Target, the transcriptional regulator MraZ from Eubacteriales: MTGQYAHNIDAKGRLFIPAKLREELGQTFHVTIGLDHCLSIYSNESWDAFMAKLRDLPYSKAKALRVLSANAVDCEPDAQGRILIPAKLRQYADLQKEVVVIGSFDRAEIWSADRWAREETLAFESGALERAMEEMGL

Starting design, a 74-residue minibinder: SNDDFESPGEEIDFYYQKMVNGKMTRQEAIEEAIKVVRNYAKDFDASDVEYIIEAFDEEAFTEEQKAELYRLVQ

A model of the two together, with the target as the first chain:
């Protein structure tokens, strides 16, 4: 999944999910907490693969990651392509109005627009992207 | 045209993305969204109208535009 899509979330927590991303996510998908105070959206296939990896972890590590499963919600977009994001998840990611939905390889992510702007700027300016590309031989 | 879109919501999103990418003014995007609701009024309810108004920024709508949207979906 690829791209960036700016949108507004409404006061009830309704957010349009771009058709380009829904084509890969499917008719139903999972939304949960992500790293760096974003939300992650998993297709059912990507979710099952992710859960399988967690089951293979030692209990001590799996225990710390249970919050990902515990906070996951099943989403089915409505007839207009919108999902409802629960208040707890909106508070975690600081989703008030301006949102950016990004494609992130095998999943999508939901960011406050302000946080995404800082993350993207940091990636360009910190040298982290350049170091990662060098480690991959790019 | 609805022929290129999976749903009326997809057509409204198409104009929304044009607006945020600077390819359409906010007023032009609002007018196109209103045309979609007018053409597909049976597919929308008051909750959908509320979302559209909030998503495109309520302050950018005239009172007449908001009233039309709610009337269309009665």

The site on MraZ is mostly strands and loops. It offers the rings of His7 and Phe16, the polar Gln80, and many charges: Lys12, Arg14, Arg22, Arg82 and Lys97 are positive, while Asp10 and Asp78 are negative. The binder meets this surface mainly with its first and third helices. All structures here, and the effect of every sequence change, are inferred from computer predictions rather than measured.

## Mutant 1: E10R and E54R

Swapping two binder glutamates for arginine is expected to reduce affinity, and the mutant has no reliable bound pose. In the starting design, Glu10 rests against the target's Phe16 and Ala19 and forms a salt bridge with Arg22, so an arginine here would turn attraction into repulsion. Glu54 lies near the target's Asp10, where a positive charge looks sensible, but any benefit is hidden in this pair.

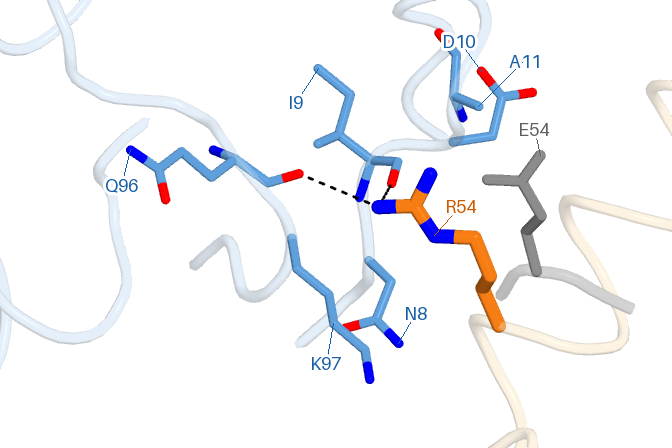
E54R near the target's Asp10, Ala11 and Lys97, with the old side chain in gray, the new one in orange and target residues in blue. Each close-up shows one of several predicted models, with close polar atoms joined by dashes; only those that persist from model to model count as bonds in the text.

## Mutant 2: D43S and D48E

This pair ranks worse than the starting design, and its placement is uncertain. The binder's Asp43 hydrogen-bonds to the target's Gln80 through its backbone, which serine could also do. Asp48 pairs with the target's Arg82 while sitting close to the negative Asp78. Glutamate keeps the charge but reaches further, perhaps upsetting that balance.

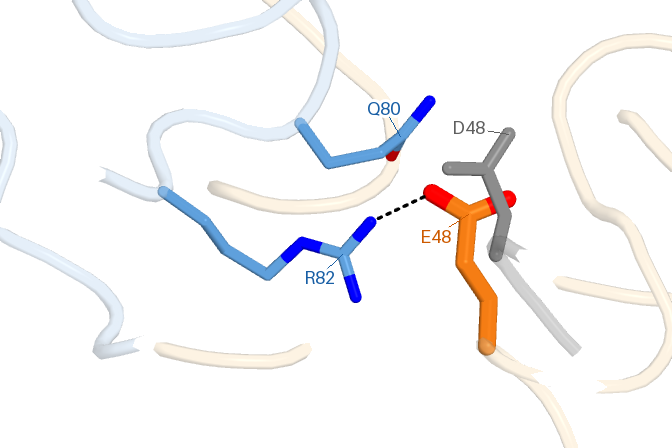
D48E beside the target's Gln80 and Arg82.

## Mutant 3: E10P and E54M

The calculation disfavors proline at 10 with methionine at 54, and finds no dependable binding mode. Proline cannot replace the salt bridge from the binder's Glu10 to the target's Arg22, and it may distort the first helix. Methionine removes the repulsion between Glu54 and the target's Asp10, but that does not rescue the pair.

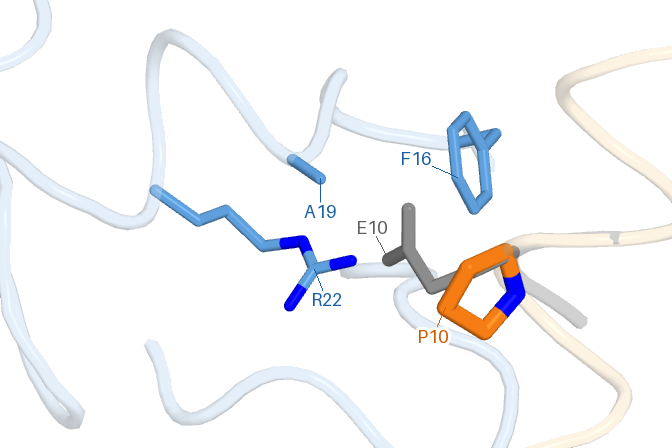
E10P overlaid on the earlier pose, with the target's Phe16, Ala19 and Arg22.

## Mutant 4: E6D and Y51D

With aspartate at both positions, the binder ranks worse and cannot be placed with confidence. Its Glu6 lies in a loop and has no consistent contact at this stage. Tyr51, in the third helix, presses against the target's Asp10, Arg14 and Arg82 and hydrogen-bonds to the backbone of Phe16. Trading that long aromatic side chain for a short acid is the likelier cause.

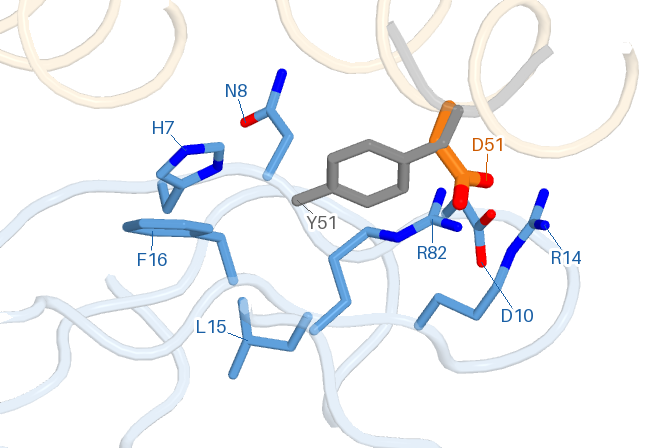
Y51D overlaid on the earlier pose, among target residues including Asp10, Arg14, Phe16 and Arg82.

## Mutant 5: D48E and E54D

Lengthening one acid and shortening another is expected to reduce affinity. Both charges survive, yet no clear pose emerges. The binder's Asp48 normally pairs with the target's Arg82, while Glu54 lies against Asp10 and hydrogen-bonds to the backbone of Ala11. Such contacts may depend on exact reach. D48E has now appeared in two disfavored mutants, though never alone.

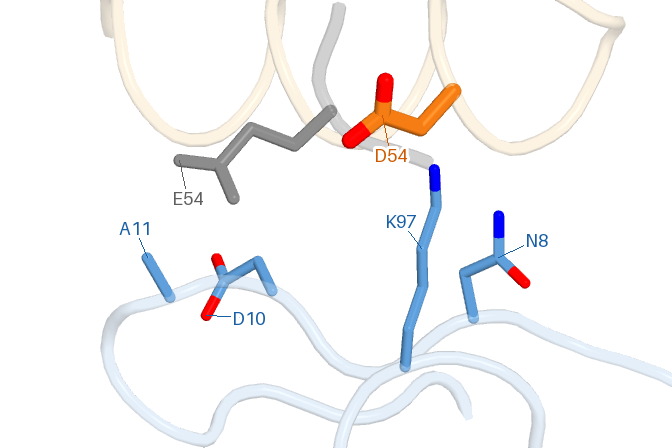
E54D near the target's Asn8, Asp10, Ala11 and Lys97.

## Mutant 6: Y16R and D57E

These two substitutions are disfavored by the calculation, leaving the starting sequence as the best design so far. The binder's Tyr16 leans on the target's His7 and hydrogen-bonds to the backbone of Asn8, and Asp57 forms a salt bridge with Lys97. A flexible, positive arginine may be a poor stand-in for the ring, although the mutant's pose is too uncertain to show this.

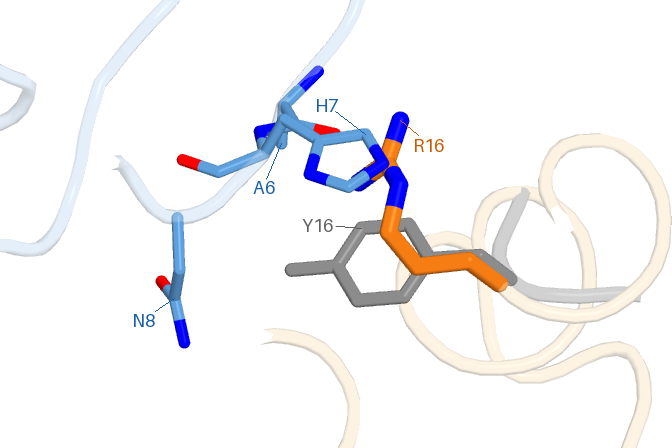
Y16R overlaid on the earlier pose, with the target's Ala6, His7 and Asn8.

## Mutant 7: F44L

Leucine in place of the binder's Phe44 is expected to enhance affinity, and this becomes the best design so far. Both side chains sit in a loop and rest against the target's Gln80, so an aromatic ring seems unnecessary. The contacts do not explain the gain: the binder actually loses Glu10's packing against Ala19 and Asp43's backbone hydrogen bond to Gln80.

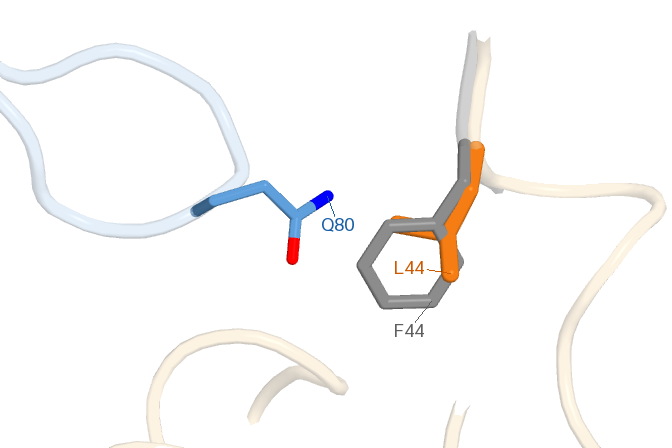
F44L against the target's Gln80.

## Mutant 8: S7Y and D13V

Built on the Leu44 design, this mutant ranks far worse and has no trustworthy pose. The binder's Ser7 only grazes the target's Ala79 and Gln80, and tyrosine adds considerable bulk there. Asp13 hydrogen-bonds to the target's His7 and touches Phe16. Valine's side chain cannot make that bond, and its branching suits helices poorly. Either substitution could be responsible.

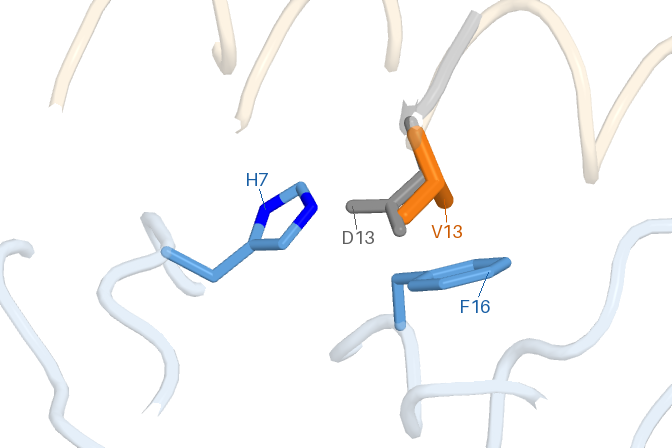
D13V overlaid on the earlier pose, with the target's His7 and Phe16.

## Mutant 9: Y51I and E54H

The calculation strongly disfavors this pair in the third helix, and the binding mode becomes unclear. In the best design so far, Tyr51 hydrogen-bonds to the backbone of the target's Asn8 and Phe16 while packing against Asp10, Arg14 and Arg82. Isoleucine has neither its reach nor its hydroxyl. Histidine may also disturb the bond from Glu54 to the target's Ala11.

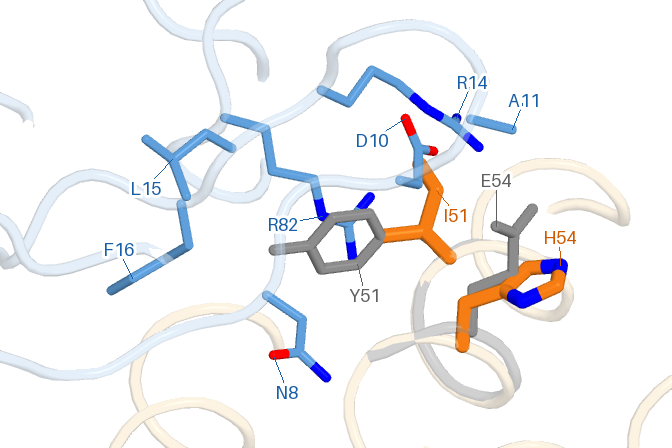
Y51I and E54H overlaid on the earlier pose, near target residues including Asn8, Asp10, Ala11, Arg14 and Phe16.

## Mutant 10: P8A and L44N

A large drop in affinity is expected from these substitutions, and the complex is no longer predicted with confidence. Both binder positions face the target's Gln80: Pro8 brushes it and Leu44 packs against it. Polar asparagine may not reproduce the packing of leucine or phenylalanine, while losing proline could loosen the beginning of the first helix.

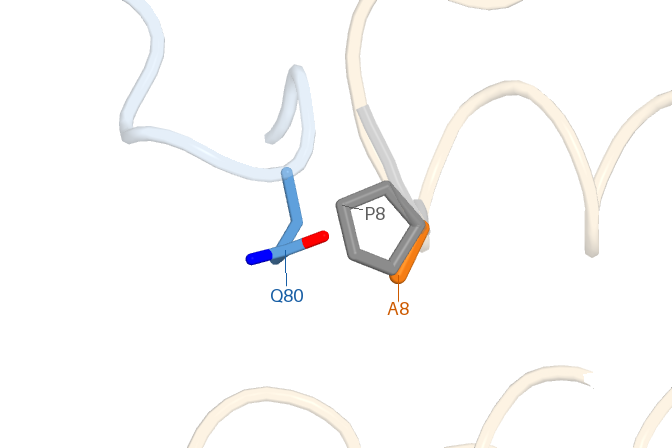
P8A near the target's Gln80.

## Mutant 11: D13N and S47D

This mutant ranks better, and both substitutions join Leu44 in the best design so far. The binder's Asn13 keeps aspartate's contacts with the target's His7 and Phe16. Asp47 gives up serine's side-chain hydrogen bond to Arg14, keeps the backbone one, and adds a salt bridge to Lys12.

Elsewhere, the binder's Glu6 now pairs with the target's Arg22, and Glu10 packs against Ala19 and bonds to its backbone. An acid beside Lys12 and Arg14 makes chemical sense, but neither substitution can be credited alone.

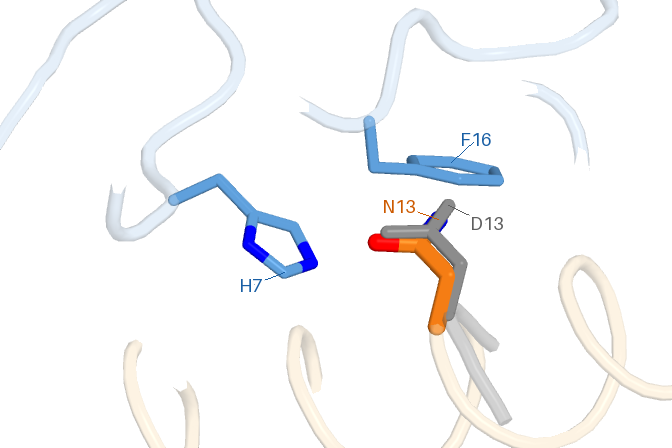
D13N beside the target's His7 and Phe16.

## Mutant 12: E10Q

Glutamine at binder position 10 is expected to reduce affinity sharply, and no convincing pose remains. It is nearly the same size and shape as Glu10 and could in principle touch the target's Phe16 and Ala19, but it cannot form a salt bridge with Arg22. The negative charge therefore seems to matter, which also fits the arginine and proline mutants.

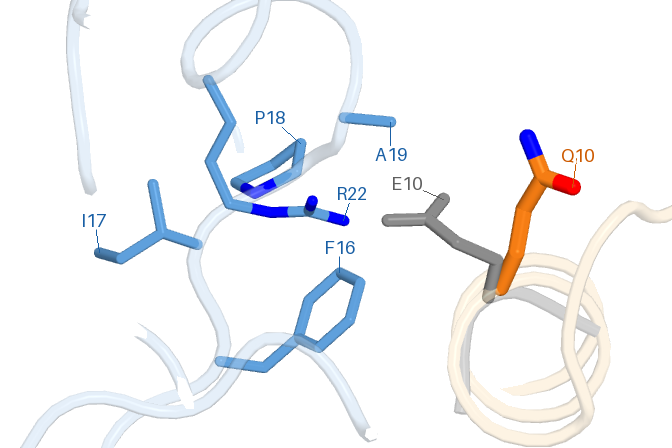
E10Q overlaid on the earlier pose, with target residues including Phe16, Ala19 and Arg22.

## Mutant 13: Y51I

On its own, isoleucine at 51 ranks far worse than the best design so far, with no secure placement on the target. The binder's Tyr51 by now also packs against and hydrogen-bonds to the target's His7, alongside its contacts with Asn8, Asp10, Arg14, Phe16 and Arg82. A hydrophobic side chain is apparently not enough in a spot that offers both packing and polar partners.

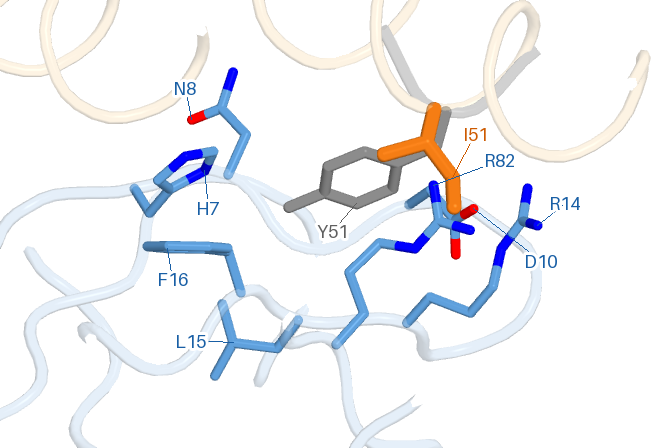
Y51I overlaid on the earlier pose, among target residues including His7, Asn8, Arg14, Phe16 and Arg82.

## Mutant 14: D47T

Threonine in place of the binder's Asp47 is strongly disfavored by the calculation, and the pose becomes unreliable. It removes the charge that pairs with the target's Lys12, next to the backbone bond to Arg14. That may not be the whole story, since earlier designs dock with a neutral serine here. Threonine's branched side chain could also fit the third helix badly.

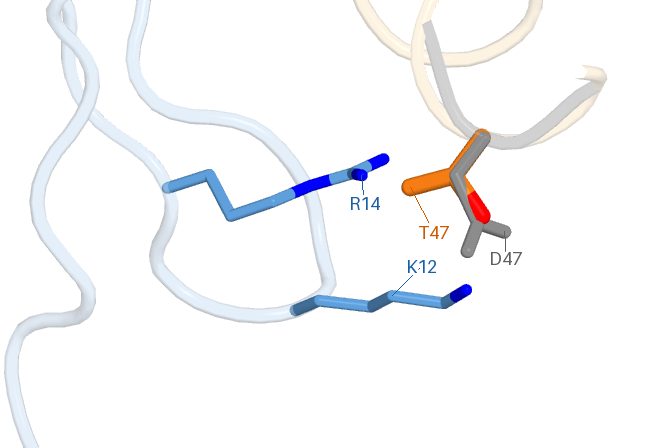
D47T overlaid on the earlier pose, with the target's Lys12 and Arg14.

## Mutant 15: N13Y and I52L

Together these substitutions are expected to enhance affinity, and both carry forward into the best design so far. Where the binder's Asn13 bonded to the target's His7 and touched Phe16, Tyr13 spreads across Ala6, His7, Phe16 and Pro18 and hydrogen-bonds to the backbone of Ala6. Neither isoleucine nor leucine at 52 makes a lasting contact.

The binder's Tyr51 gains packing against Leu15 and Phe16, while Gln17 loses its bond to Ala6 and Asp47 its salt bridge to Lys12. The broader reach of Tyr13 plausibly outweighs those losses, though Leu52 may help indirectly.

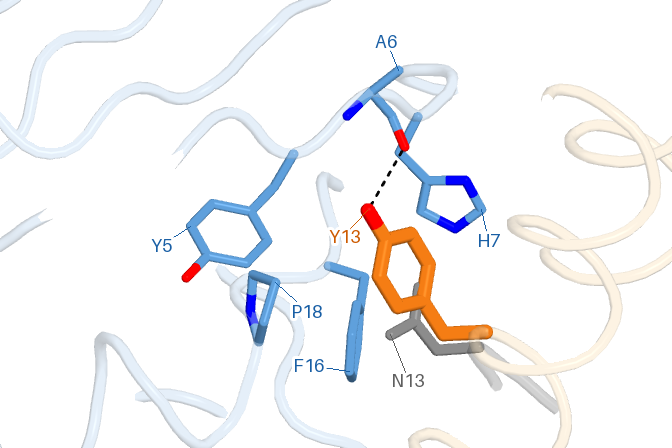
N13Y with the target's Tyr5, Ala6, His7, Phe16 and Pro18.

## Mutant 16: E50K and Y51L

Lysine at 50 with leucine at 51 ranks far worse and yields no well-defined complex. The binder's Glu50 forms salt bridges with the target's Lys12 and Arg14, both of which would repel a lysine. Leucine, like isoleucine, lacks the ring and hydroxyl with which Tyr51 engages His7, Asn8, Phe16 and their neighbors. Both substitutions probably contribute.

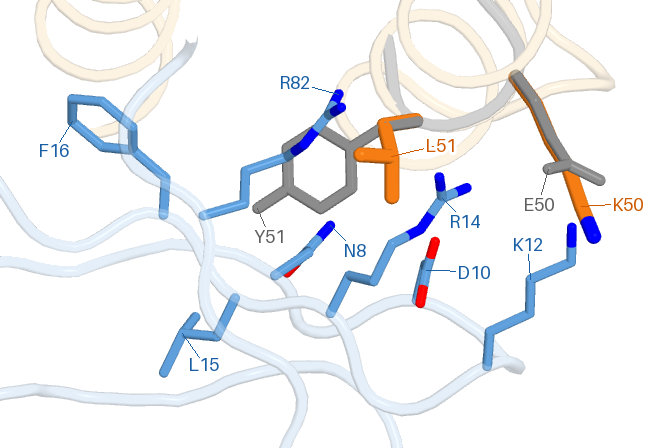
E50K and Y51L overlaid on the earlier pose, near target residues including Lys12, Arg14, Phe16 and Arg82.

## Mutant 17: Y13D

Returning binder position 13 to aspartate is expected to reduce affinity greatly. Asp13 hydrogen-bonds to the target's His7 and touches Phe16, but does not cover Ala6 and Pro18. The binder's Glu10 also loses its contacts with Ala19, and Tyr51 its packing on Leu15. Recovering the Gln17 bond to Ala6 and the Asp47 salt bridge to Lys12 does not compensate. With Leu52 unchanged, this isolates tyrosine's advantage over aspartate.

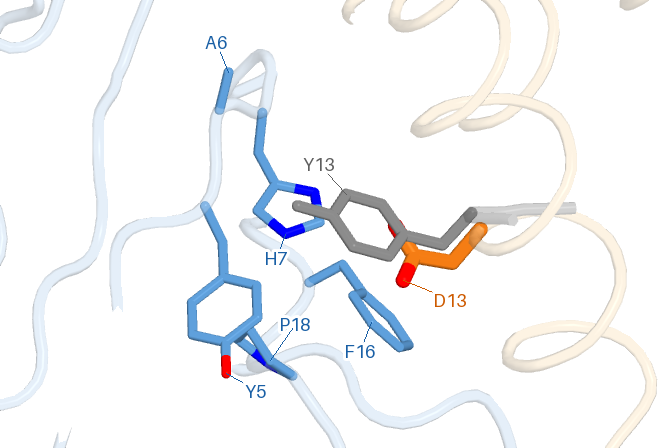
Y13D with the target's Tyr5, Ala6, His7, Phe16 and Pro18.

## What the predictions favor

The best design overall is mutant 15, which carries D13Y, F44L, S47D and I52L. It ranks far better than the starting design, and its interface is predicted with confidence.

Final design: SNDDFESPGEEIYFYYQKMVNGKMTRQEAIEEAIKVVRNYAKDLDADDVEYLIEAFDEEAFTEEQKAELYRLVQ

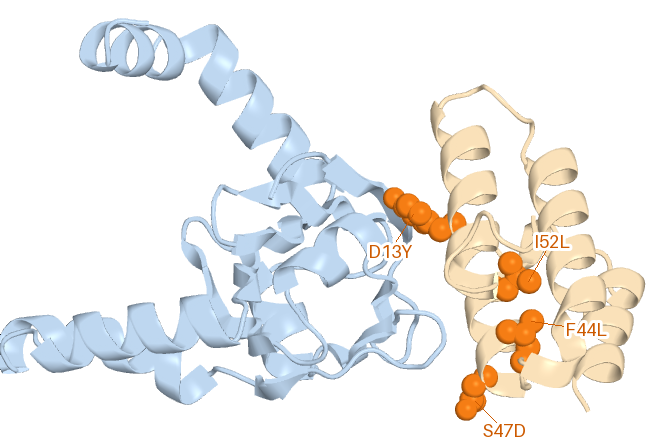
The final complex, with the target in pale blue, the binder in pale orange and side chains that differ from the start as orange spheres.

The predictions favor a binder with two well-placed tyrosines. Tyr13 covers the target's Ala6, His7, Phe16 and Pro18, while Tyr51 combines broad packing with hydrogen bonds to His7 and the backbone of Asn8 and Phe16. Tyr16 adds another ring against His7, and leucine is preferred to phenylalanine at 44, beside Gln80.

Around these, the modelled interface uses acids to meet the target's positive charges. The clearest case is Glu10 facing Arg22, and Asp47 is strongly preferred to threonine near Lys12 and Arg14. Glu50 pairs with Lys12 and Arg14, Asp48 with Arg82, Asp57 with Lys97 and Glu6 with Arg22, although these positions, like Tyr16 and Glu54, were only changed in pairs.

The calculations argue against neutralizing Glu10, shrinking Tyr13 to aspartate, or replacing Tyr51 with an aliphatic side chain. More tentatively, they warn against placing positive residues opposite the target's lysines and arginines, and against treating aspartate and glutamate as interchangeable.